# Mutating a nanobody against a discoidin domain-containing protein

The target is a discoidin domain-containing protein from Pseudomonadota.

Target sequence: MIIDGDLMFSDKQDVSATGYSSNTVEIHPNLSPAGLDMAVQIVVRSASSEAATLTVELETSSDNTAWAKVAGVAKPSGEAVFSLSLNNVAGLRKYLRLRYVVSGAFNIMSMLVAGSGFSSAARVGNLPARGQE

Starting nanobody, numbered sequentially like the target: QVQLVESGGGSVQAGGSLRLSCAASGSTFRITFMGWYRQAPGKQRELVAAIFSPGITVYADFVKGRFTISRDNAKNTVYLQMNSLKPEDTAVYYCKASAPGSSGSTETIDYWGQGTQVTVSS

Modelled complex:
């Protein structure tokens, strides 16, 4: 199997209660090319009702055991695809995961992405270090 | 700014094929997502297929196996190859592109095309 899912937090994950993405994503220490934007992309493939709500929180950890929230985004009403920008998120550490805060149930696909017009060179597996050198 | 120009819509008989194109122009280097949505009369707009910047694709369950999304990396253009079309595929098809916000972690900047009509007759 091709490992296109190495940047995936969730691959068609059923989320019926508040909880975490099934995968963690490791960001490697490396210099990010200047001008590349990083984001968590979220696709809601299904929801239990129009009244269901989802908030996606980004957590980070140095050791994959102690986690801290660093950002979050609420799913916009009527929108199945949305993102959480990492451009001004301070304090990112080696490990990332998502916390899904839900009312109702969802099937979710989510991944770490880099912008740059969909060229393969824009797919960067590293995020810039921010004040943590 | 990003502009999206859709093409390739039209009328076909059931079982036929169409290929939709969505060309993105302007400040496209920030785009992390492109996809196709459709809206039939009286229905909510629904995701059909999407492609993310690493090349990962997503399909709605109702189109799996009949439609293929692809991207030309050099042209910032996304295609939707639609095969084995059915009358229930009749809708306006919209291209969407998204970029992360530049001012904070919660903003998304979305761009929409004007839509292209697909009509499938029995």
């Amino acid at each position: 199997m091709i490992i296109d899912g190495d940047l995936m937090f969730s691959d068609k994950q059923d989320v019926s209660a508040t909880g975490y993405s099934s995968n963690t994503v490791e960001i490697h220490p490396n210099l990010s090319p200047a001008g590349l934007d990083m984001a968590v992309q979220i696709v809601v493939r299904s929801a239990s009702s129009e009244a269901a709500t989802l908030t996606v929180e980004l957590e980070t950890s140095s050791d994959n055991t102690a986690w801290a929230k660093v950002a979050g985004v609420a799913k916009p009403s009527g929108e199945a695809v949305f993102s959480l920008s990492l451009n001004n998120v301070a304090g990112l550490r080696k490990y990332l995961r998502l916390r899904y805060v839900v009312s109702g149930a969802f099937n979710i696909m989510s991944m770490l992405v880099a912008g740059s017009g969909f060229s393969s060179a824009a797919r960067v597996g590293n995020l810039p270090a921010r004040g943590q050198e | 700014q990003v502009q999206l120009v859709e093409s390739g819509g039209g009328s076909v008989q059931a079982g036929g094929s169409l290929r939709l194109s969505c060309a993105a122009s302007g400040s496209t280097f920030r785009i992390t997502f492109m996809g196709w949505y459709r809206q039939a009369p009286g229905k909510q707009r629904e995701l059909v297929a999407a492609i993310f910047s690493p090349g990962i694709t997503v399909y709605a369950d109702f189109v799996k196996g009949r439609f293929t999304i692809s991207r030309d990396n050099a042209k910032n253009t996304v295609y939707l190859q639609m095969n084995s079309l059915k009358p229930e595929d009749t809708a306006v098809y919209y291209c969407k592109a998204s970029a992360p916000g530049s001012s904070g972690s919660t903003e998304t900047i979305d761009y929409w095309g004007q839509g292209t009509q697909v009509t499938v007759s029995s």

Every structure and outcome here is a computed prediction, untested by experiment.

## CDR1 and the target's Phe118 loop

Problem: The template, meaning the best design so far, begins as the starting nanobody. Its Ile31 and Met34 rest on target Phe118, while Thr108 grazes target Ser83. What does I31N+M34I+T108S do?

Solution: The mutant scores below the template and, like any that does, is dropped. It has no reliable pose. Polar Asn and shorter Ile may cover the aromatic ring poorly.

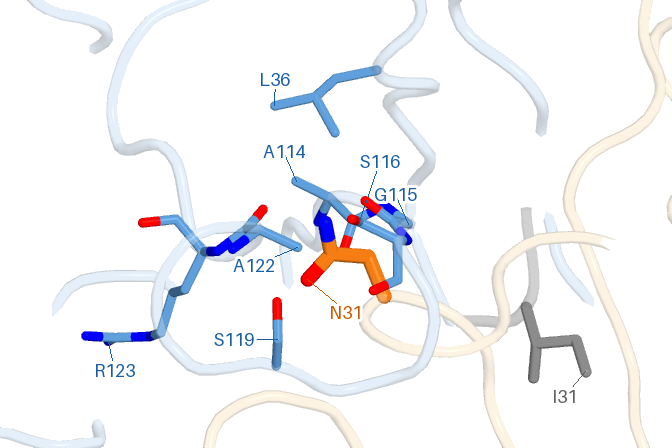
I31N laid onto the template's pose near target Ala114, Gly115 and Ser116, with the old side chain gray, the new one orange and target residues blue. Each close-up shows one of several predicted models, with close polar atoms joined by dashes; the text follows the consensus of the predictions, so the two can differ.

Problem: Binder Pro54 sits against target Val113, while Ser103 and Thr108 brush target Asn88 and Ser83, respectively. How does P54A+S103R+T108R fare?

Solution: It is predicted to impair binding, and its placement is uncertain. Two long, charged side chains may be hard to accommodate here, though Ala54 could also be responsible.

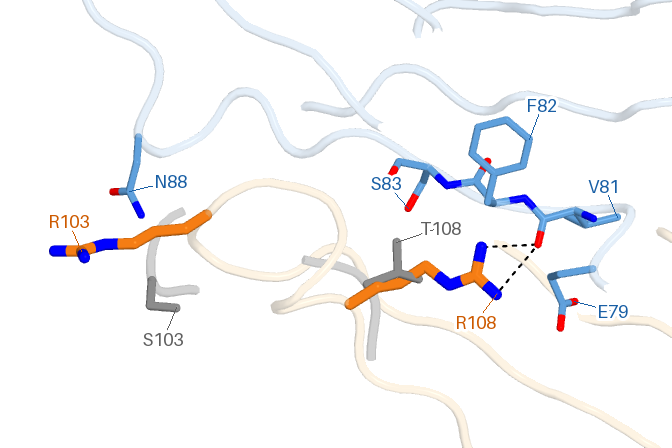
T108R and S103R with target Glu79, Val81, Ser83 and Asn88.

Problem: What about I31T+T108A, which changes the binder's contact with target Phe118 and its faint one with target Ser83?

Solution: This pair is expected to hurt, and no dependable pose emerges. Thr is branched like Ile but smaller and more polar, so it probably makes a poorer partner for the ring.

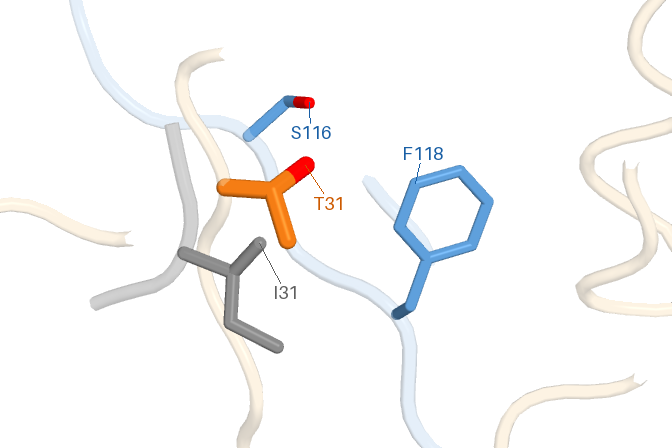
I31T beside target Ser116 and Phe118.

Problem: Binder Arg30 forms a salt bridge with target Asp37. Binder Thr32 hydrogen-bonds to target Gln41 and leans on Val113. What happens with R30E+T32S?

Solution: The mutant scores below the template, with no trustworthy pose. Glu would bring a negative charge toward Asp37, and Ser lacks the methyl group that helps Thr pack.

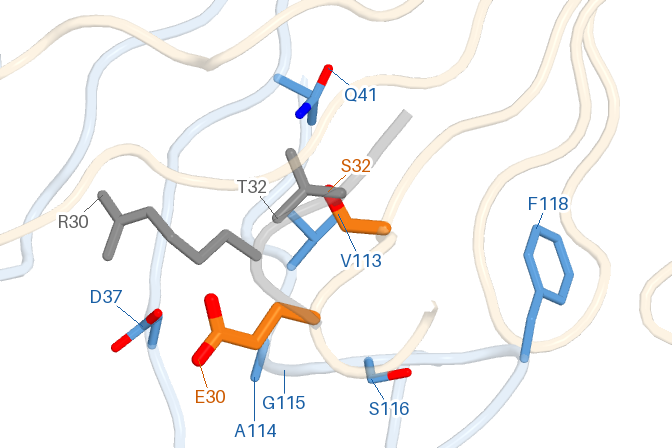
T32S and R30E near target Asp37, Gln41 and Val113.

## CDR2 and the target's strands

Problem: Binder Phe52 lies across target Gln41, Val43 and Met111. Binder Ile31 meets target Phe118, and Thr32 meets target Gln41 and Val113. Does I31F+T32P+F52I help or hurt?

Solution: It is expected to hurt, and the complex is poorly defined. Ile lacks the broad face of Phe52, while Pro and a bulky ring may distort CDR1.

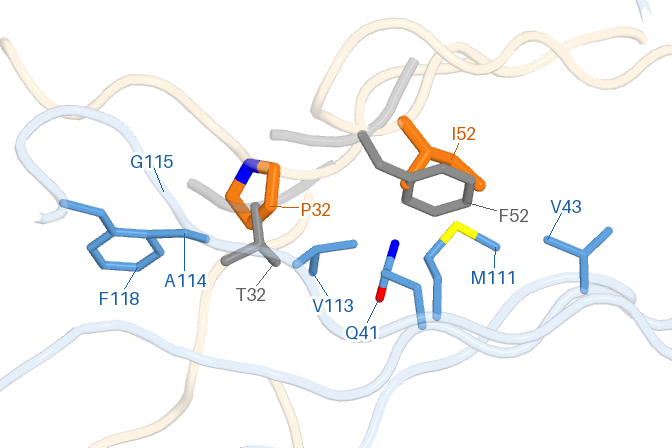
F52I and T32P with target Gln41, Val43, Met111 and Val113.

Problem: I51T+F52Y+S103D alters the same ring over target Gln41, Val43 and Met111, plus light touches from binder Ile51 to target Phe118 and binder Ser103 to target Asn88. What follows?

Solution: Binding is predicted to be impaired, with no settled pose. Tyr's hydroxyl may sit badly on this largely nonpolar patch, but the other mutations prevent a verdict on Tyr alone.

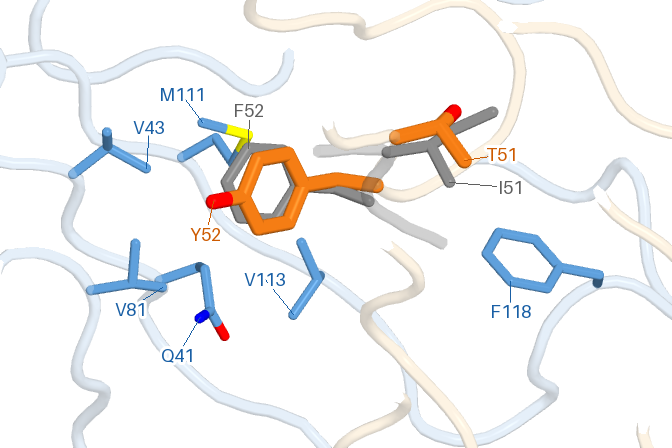
F52Y and I51T near target Val43, Val81, Met111 and Phe118.

Problem: Binder Arg30 pairs with target Asp37, Pro54 rests on target Val113, and Ser105 skims target Leu84 and Ser85. Where does R30G+P54A+S105Y land?

Solution: It scores below the template and cannot be placed reliably. One possibility is that Asp37 loses its charged partner and receives no replacement.

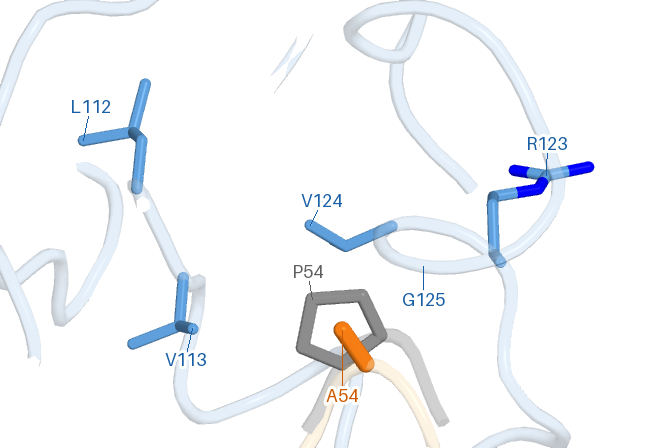
P54A beside target Leu112, Val113 and Arg123.

## CDR3 and the surface around target Asp37

Problem: Binder Pro100 nestles against target Asp37, Ala39 and Ser85. Binder Phe33 contacts target Val81, and Thr28 just reaches target Gly117. What comes of T28D+F33S+P100R?

Solution: The combination is expected to hurt, leaving the pose in doubt. Arg might seem suited to Asp37, but Pro's compact ring may matter more for shaping CDR3. Ser33 also gives up nonpolar surface.

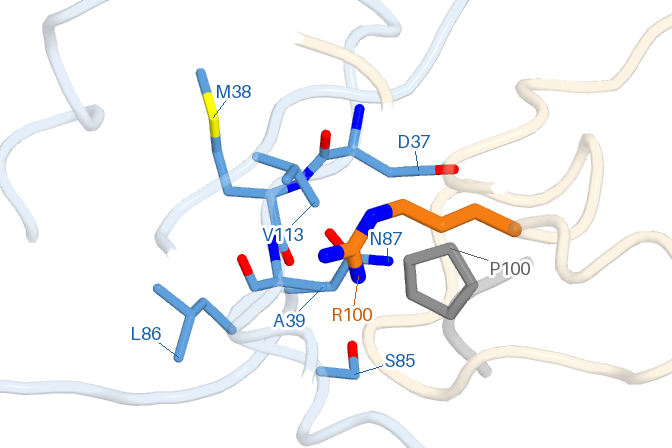
P100R laid onto the template's pose near target Asp37, Ala39 and Ser85.

Problem: Binder Pro54 touches target Val113, and the backbone of Gly101 hydrogen-bonds to target Ser85 and Asn87. How does P54N+G101S compare?

Solution: It is predicted to improve binding and becomes the template. Both positions keep those contacts. Elsewhere, binder Phe52 gains target Val81, while Pro100 loses target Ala39. The pair may let the loops settle differently, but these small changes do not clearly explain the gain.

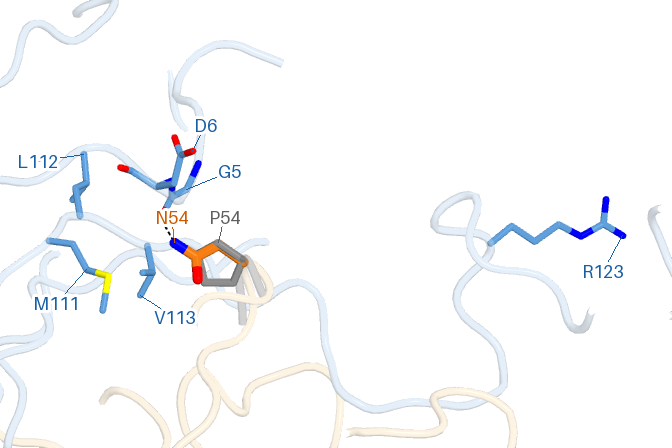
P54N with target Asp6, Met111 and Val113.

Problem: Binder Phe29 now only skirts the target's loop from Gly115 to Ser119. Arg30 pairs with target Asp37, and Ser102 grazes target Asn87 and Asn88. What does F29S+R30G+S102R do?

Solution: It scores far above the template and takes its place. Binder Arg102 takes over the salt bridge to target Asp37, which Gly30 hardly touches. Binder Ser29 and Ile31 form backbone-to-backbone hydrogen bonds with target Gly117 and Ser116, respectively.

Smaller side chains plausibly let CDR1 lie closer while CDR3 supplies the charge. That would fit the earlier setback involving R30G, when no Arg102 was present, although none of these mutations is tested alone.

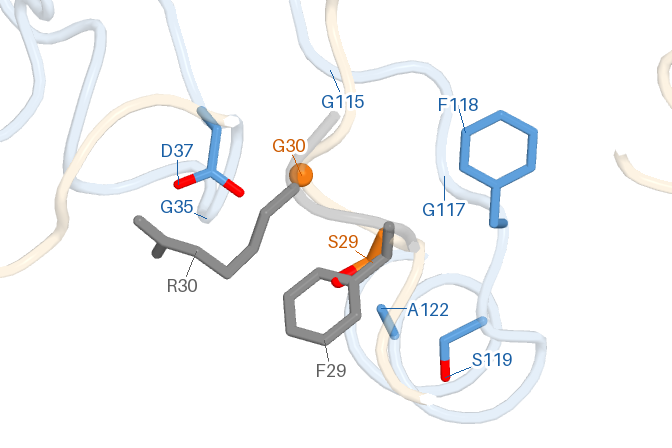
F29S and R30G near target Asp37, Gly115, Gly117 and Phe118.

Problem: Binder Gly30 lightly meets target Asp37 and Gly115, Pro100 sits on target Asp37 and Ser85, and Ser105 brushes target Ser85 and Asn88. What is the effect of G30A+P100K+S105N?

Solution: It is predicted to impair binding severely, and no convincing pose remains. As with Arg100, a long, flexible side chain may be a poor substitute for Pro. Ala30 could also crowd CDR1.

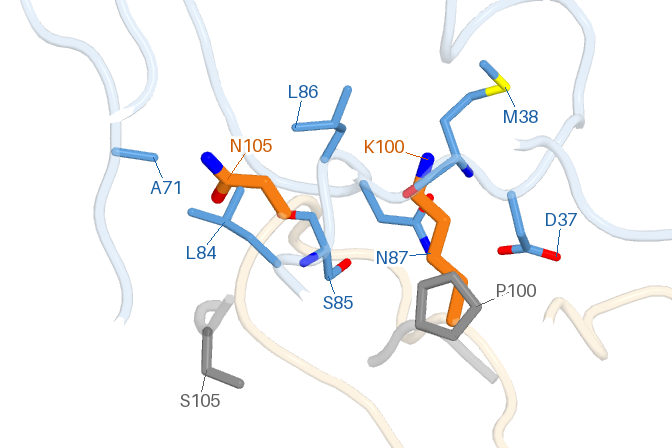
P100K and S105N laid onto the template's pose near target Asp37, Ser85 and Asn87.

## The patch around target Val81 and Met111

Problem: Binder Phe52 spans target Gln41, Val43, Val81 and Met111. Ser29 bonds to the backbone of target Gly117, and Arg102 pairs with target Asp37. How does S29Q+F52M+R102Y fare?

Solution: This mutant is expected to hurt considerably. Met52 keeps Gln41 and Met111 but misses both valines, Gln29 loses the backbone bond, and Tyr102 forms no salt bridge. Binder Tyr37 gains a hydrogen bond to target Glu79 and Ile51 packs against target Phe118, apparently too little to offset three weakened anchors.

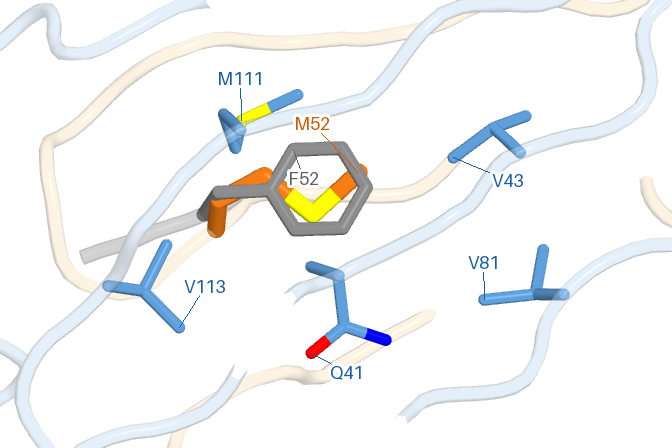
F52M over target Gln41, Val43, Val81 and Met111.

Problem: Besides Phe52 on that patch, the binder has Asn54 against target Ile3 and Val113. Its Thr106 rests on target Leu84 and bonds to the backbone of Ser85. What about F52L+N54R+T106R?

Solution: The result scores far below the template. Leu52 retains only target Met111, and Arg54 moves to target Leu7 and Val124. Arg106 keeps the old contacts and adds target Ala71 and Val89, while binder Phe33 and Leu47 gain some packing.

However, binder Ile31 loses its backbone bond to target Ser116, and Thr32 its bond to target Gln41. Extra contact at the edge probably cannot repay a looser center.

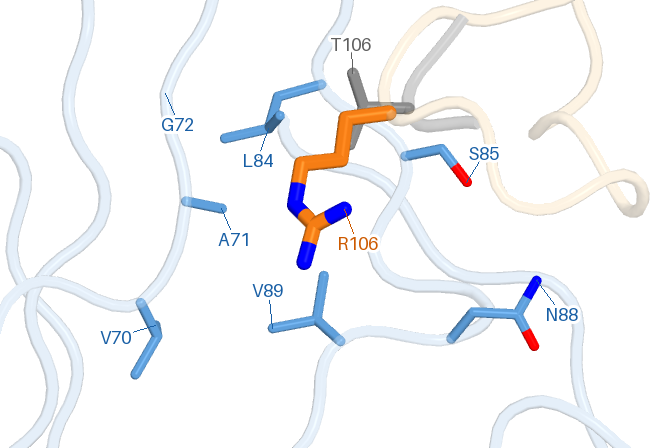
T106R near target Ala71, Leu84, Ser85 and Val89.

Problem: Binder Ile31 packs against target Phe118 and bonds to Ser116, Phe33 touches target Val81, and Ser101 bonds through its backbone to target Ser85 and Asn87. What does I31L+F33M+S101G bring?

Solution: It is expected to help, and it becomes the template. Leu31 keeps the Phe118 packing and the backbone-to-backbone bond, Met33 makes only light contact, and the restored Gly101 keeps both bonds. Binder Tyr37 and Ser105 gain hydrogen bonds to target Glu79 and Asn88, respectively, while Thr32 loses its bond to target Gln41 and Asn54 eases off target Val113.

Leu may work because it preserves Ile's size and nonpolar character, unlike Asn, Thr or Phe. The contacts do not reveal which mutation drives the gain.

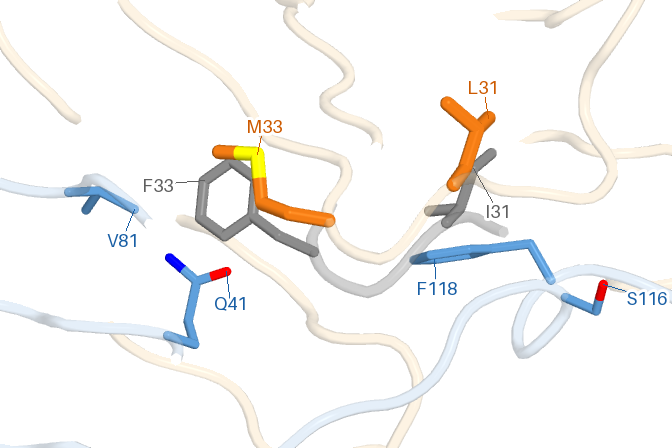
I31L and F33M with target Gln41, Val81, Ser116 and Phe118.

Problem: Binder Phe52 still covers its patch, Ser53 hydrogen-bonds to the backbone of target Ala114, and Thr106 lies along target Leu84 and Ser85. What happens with F52H+S53R+T106S?

Solution: Binding is predicted to be greatly impaired, and the pose becomes unreliable. His is smaller and more polar than Phe, and Arg may not fit where Ser approaches the backbone.

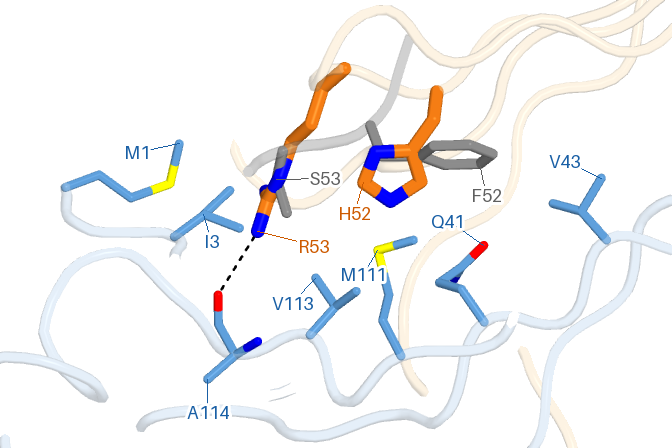
F52H and S53R near target Gln41, Val43, Met111 and Ala114.

## The surface between target Ser83 and Ser116

Problem: Binder Pro100 contacts target Asp37, Met38 and Ser85, Thr108 rests on target Ser83, and Asn54 grazes target Met111 and Val113. Where does N54G+P100F+T108N land?

Solution: It scores far below the template. Phe100 leaves target Ser85 and spreads onto Ala39 and Val113 through Gly115. Asn108 adds a hydrogen bond to target Ser83, and Gly54 has no stable contact.

The pose shifts. Despite some new CDR1 contacts, binder Ser29 and Leu31 lose their backbone bonds to target Ser116, and Ser53 loses its bond to target Ala114. The large ring may be prying the loops out of register.

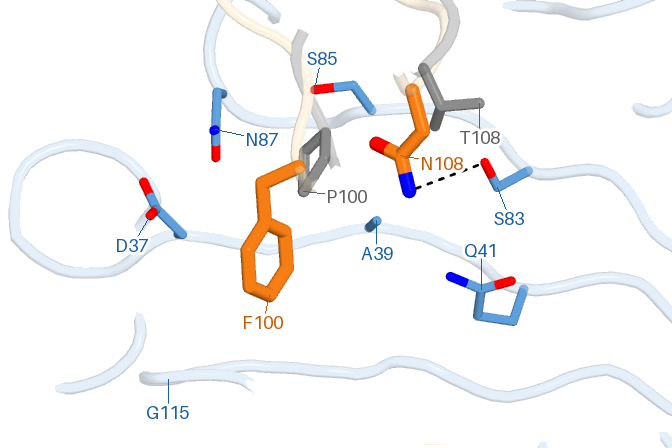
P100F and T108N with target Asp37, Ala39, Ser83 and Gly115.

Problem: Binder Ser29 bonds to target Ser116, Thr32 sits on target Val113 and Ala114, and the backbone of Ser105 bonds to target Asn88. How does S29E+T32M+S105T compare?

Solution: It is expected to hurt badly. Glu29 bonds to the backbone of target Gly117 instead, Met32 moves to target Ala39 and Gln41, and Thr105 loses its bond. Binder Met33 gains packing on target Val81, but Leu31 loses its bond to target Ser116 and Pro100 slips off target Met38 and Ser85. Longer side chains likely unseat CDR1, disturbing CDR3 too.

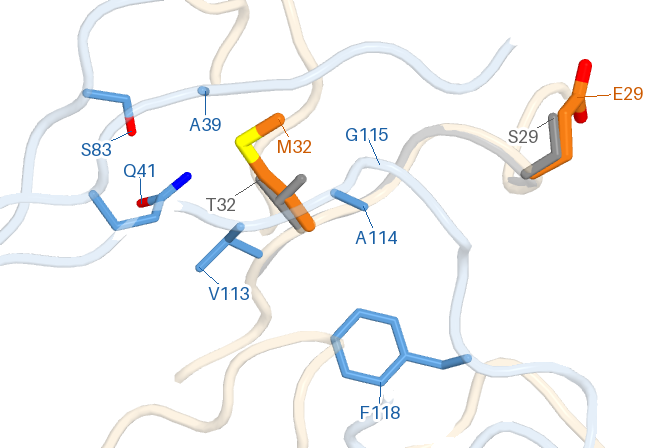
T32M and S29E near target Ala39, Gln41, Val113 and Ala114.

## The whole interface

The best design carries F29S+R30G+I31L+F33M+P54N+S102R. It scores far above the starting nanobody, and its interface is predicted with confidence.

Its sequence: QVQLVESGGGSVQAGGSLRLSCAASGSTSGLTMMGWYRQAPGKQRELVAAIFSNGITVYADFVKGRFTISRDNAKNTVYLQMNSLKPEDTAVYYCKASAPGRSGSTETIDYWGQGTQVTVSS

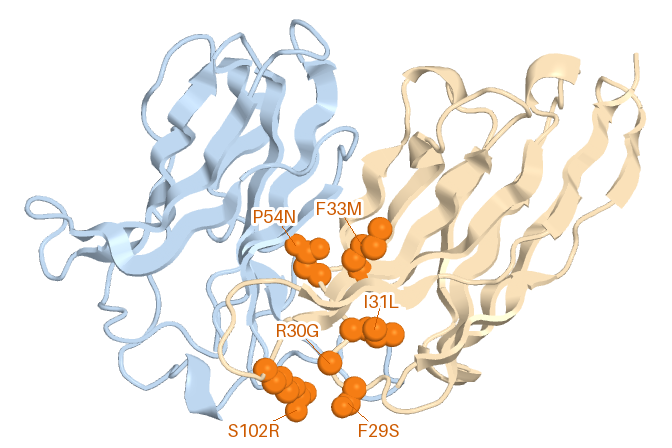
The final complex, with the target pale blue, the binder pale orange and side chains that differ from the start as orange spheres.

Every mutant combines mutations, so preferences at single positions are inferences.

In CDR1, the predictions favor small residues at 29 and 30, with the backbones of Ser29 and Leu31 bonding to target Ser116. Nonpolar Leu31 and Met34 cover target Phe118, helped by framework Arg71 and Asn73, and compact Thr32 fits target Val113 and Ala114.

In CDR2, they favor Phe52 across target Gln41, Val43, Val81 and Met111, flanked by nonpolar Leu47, Ile56 and Val58. Small, polar Ser53 reaches the backbone of target Ala114.

In CDR3, they favor Pro100, backbone bonds from Gly101, Ser105 and Thr106 to target Ser85, Asn87 and Asn88, and Thr108 against target Ser83. Positive side chains meet the target's acids: Arg102 pairs with Asp37, and Lys96 with Glu79.

The predictions argue against replacing binder Phe52, Pro100 or Thr32, since every mutant that does so scores below its template. They also disfavor polar residues at 31, long ones at 29, leaving target Asp37 without a positive partner, and adding bulk at the cost of the backbone hydrogen bonds.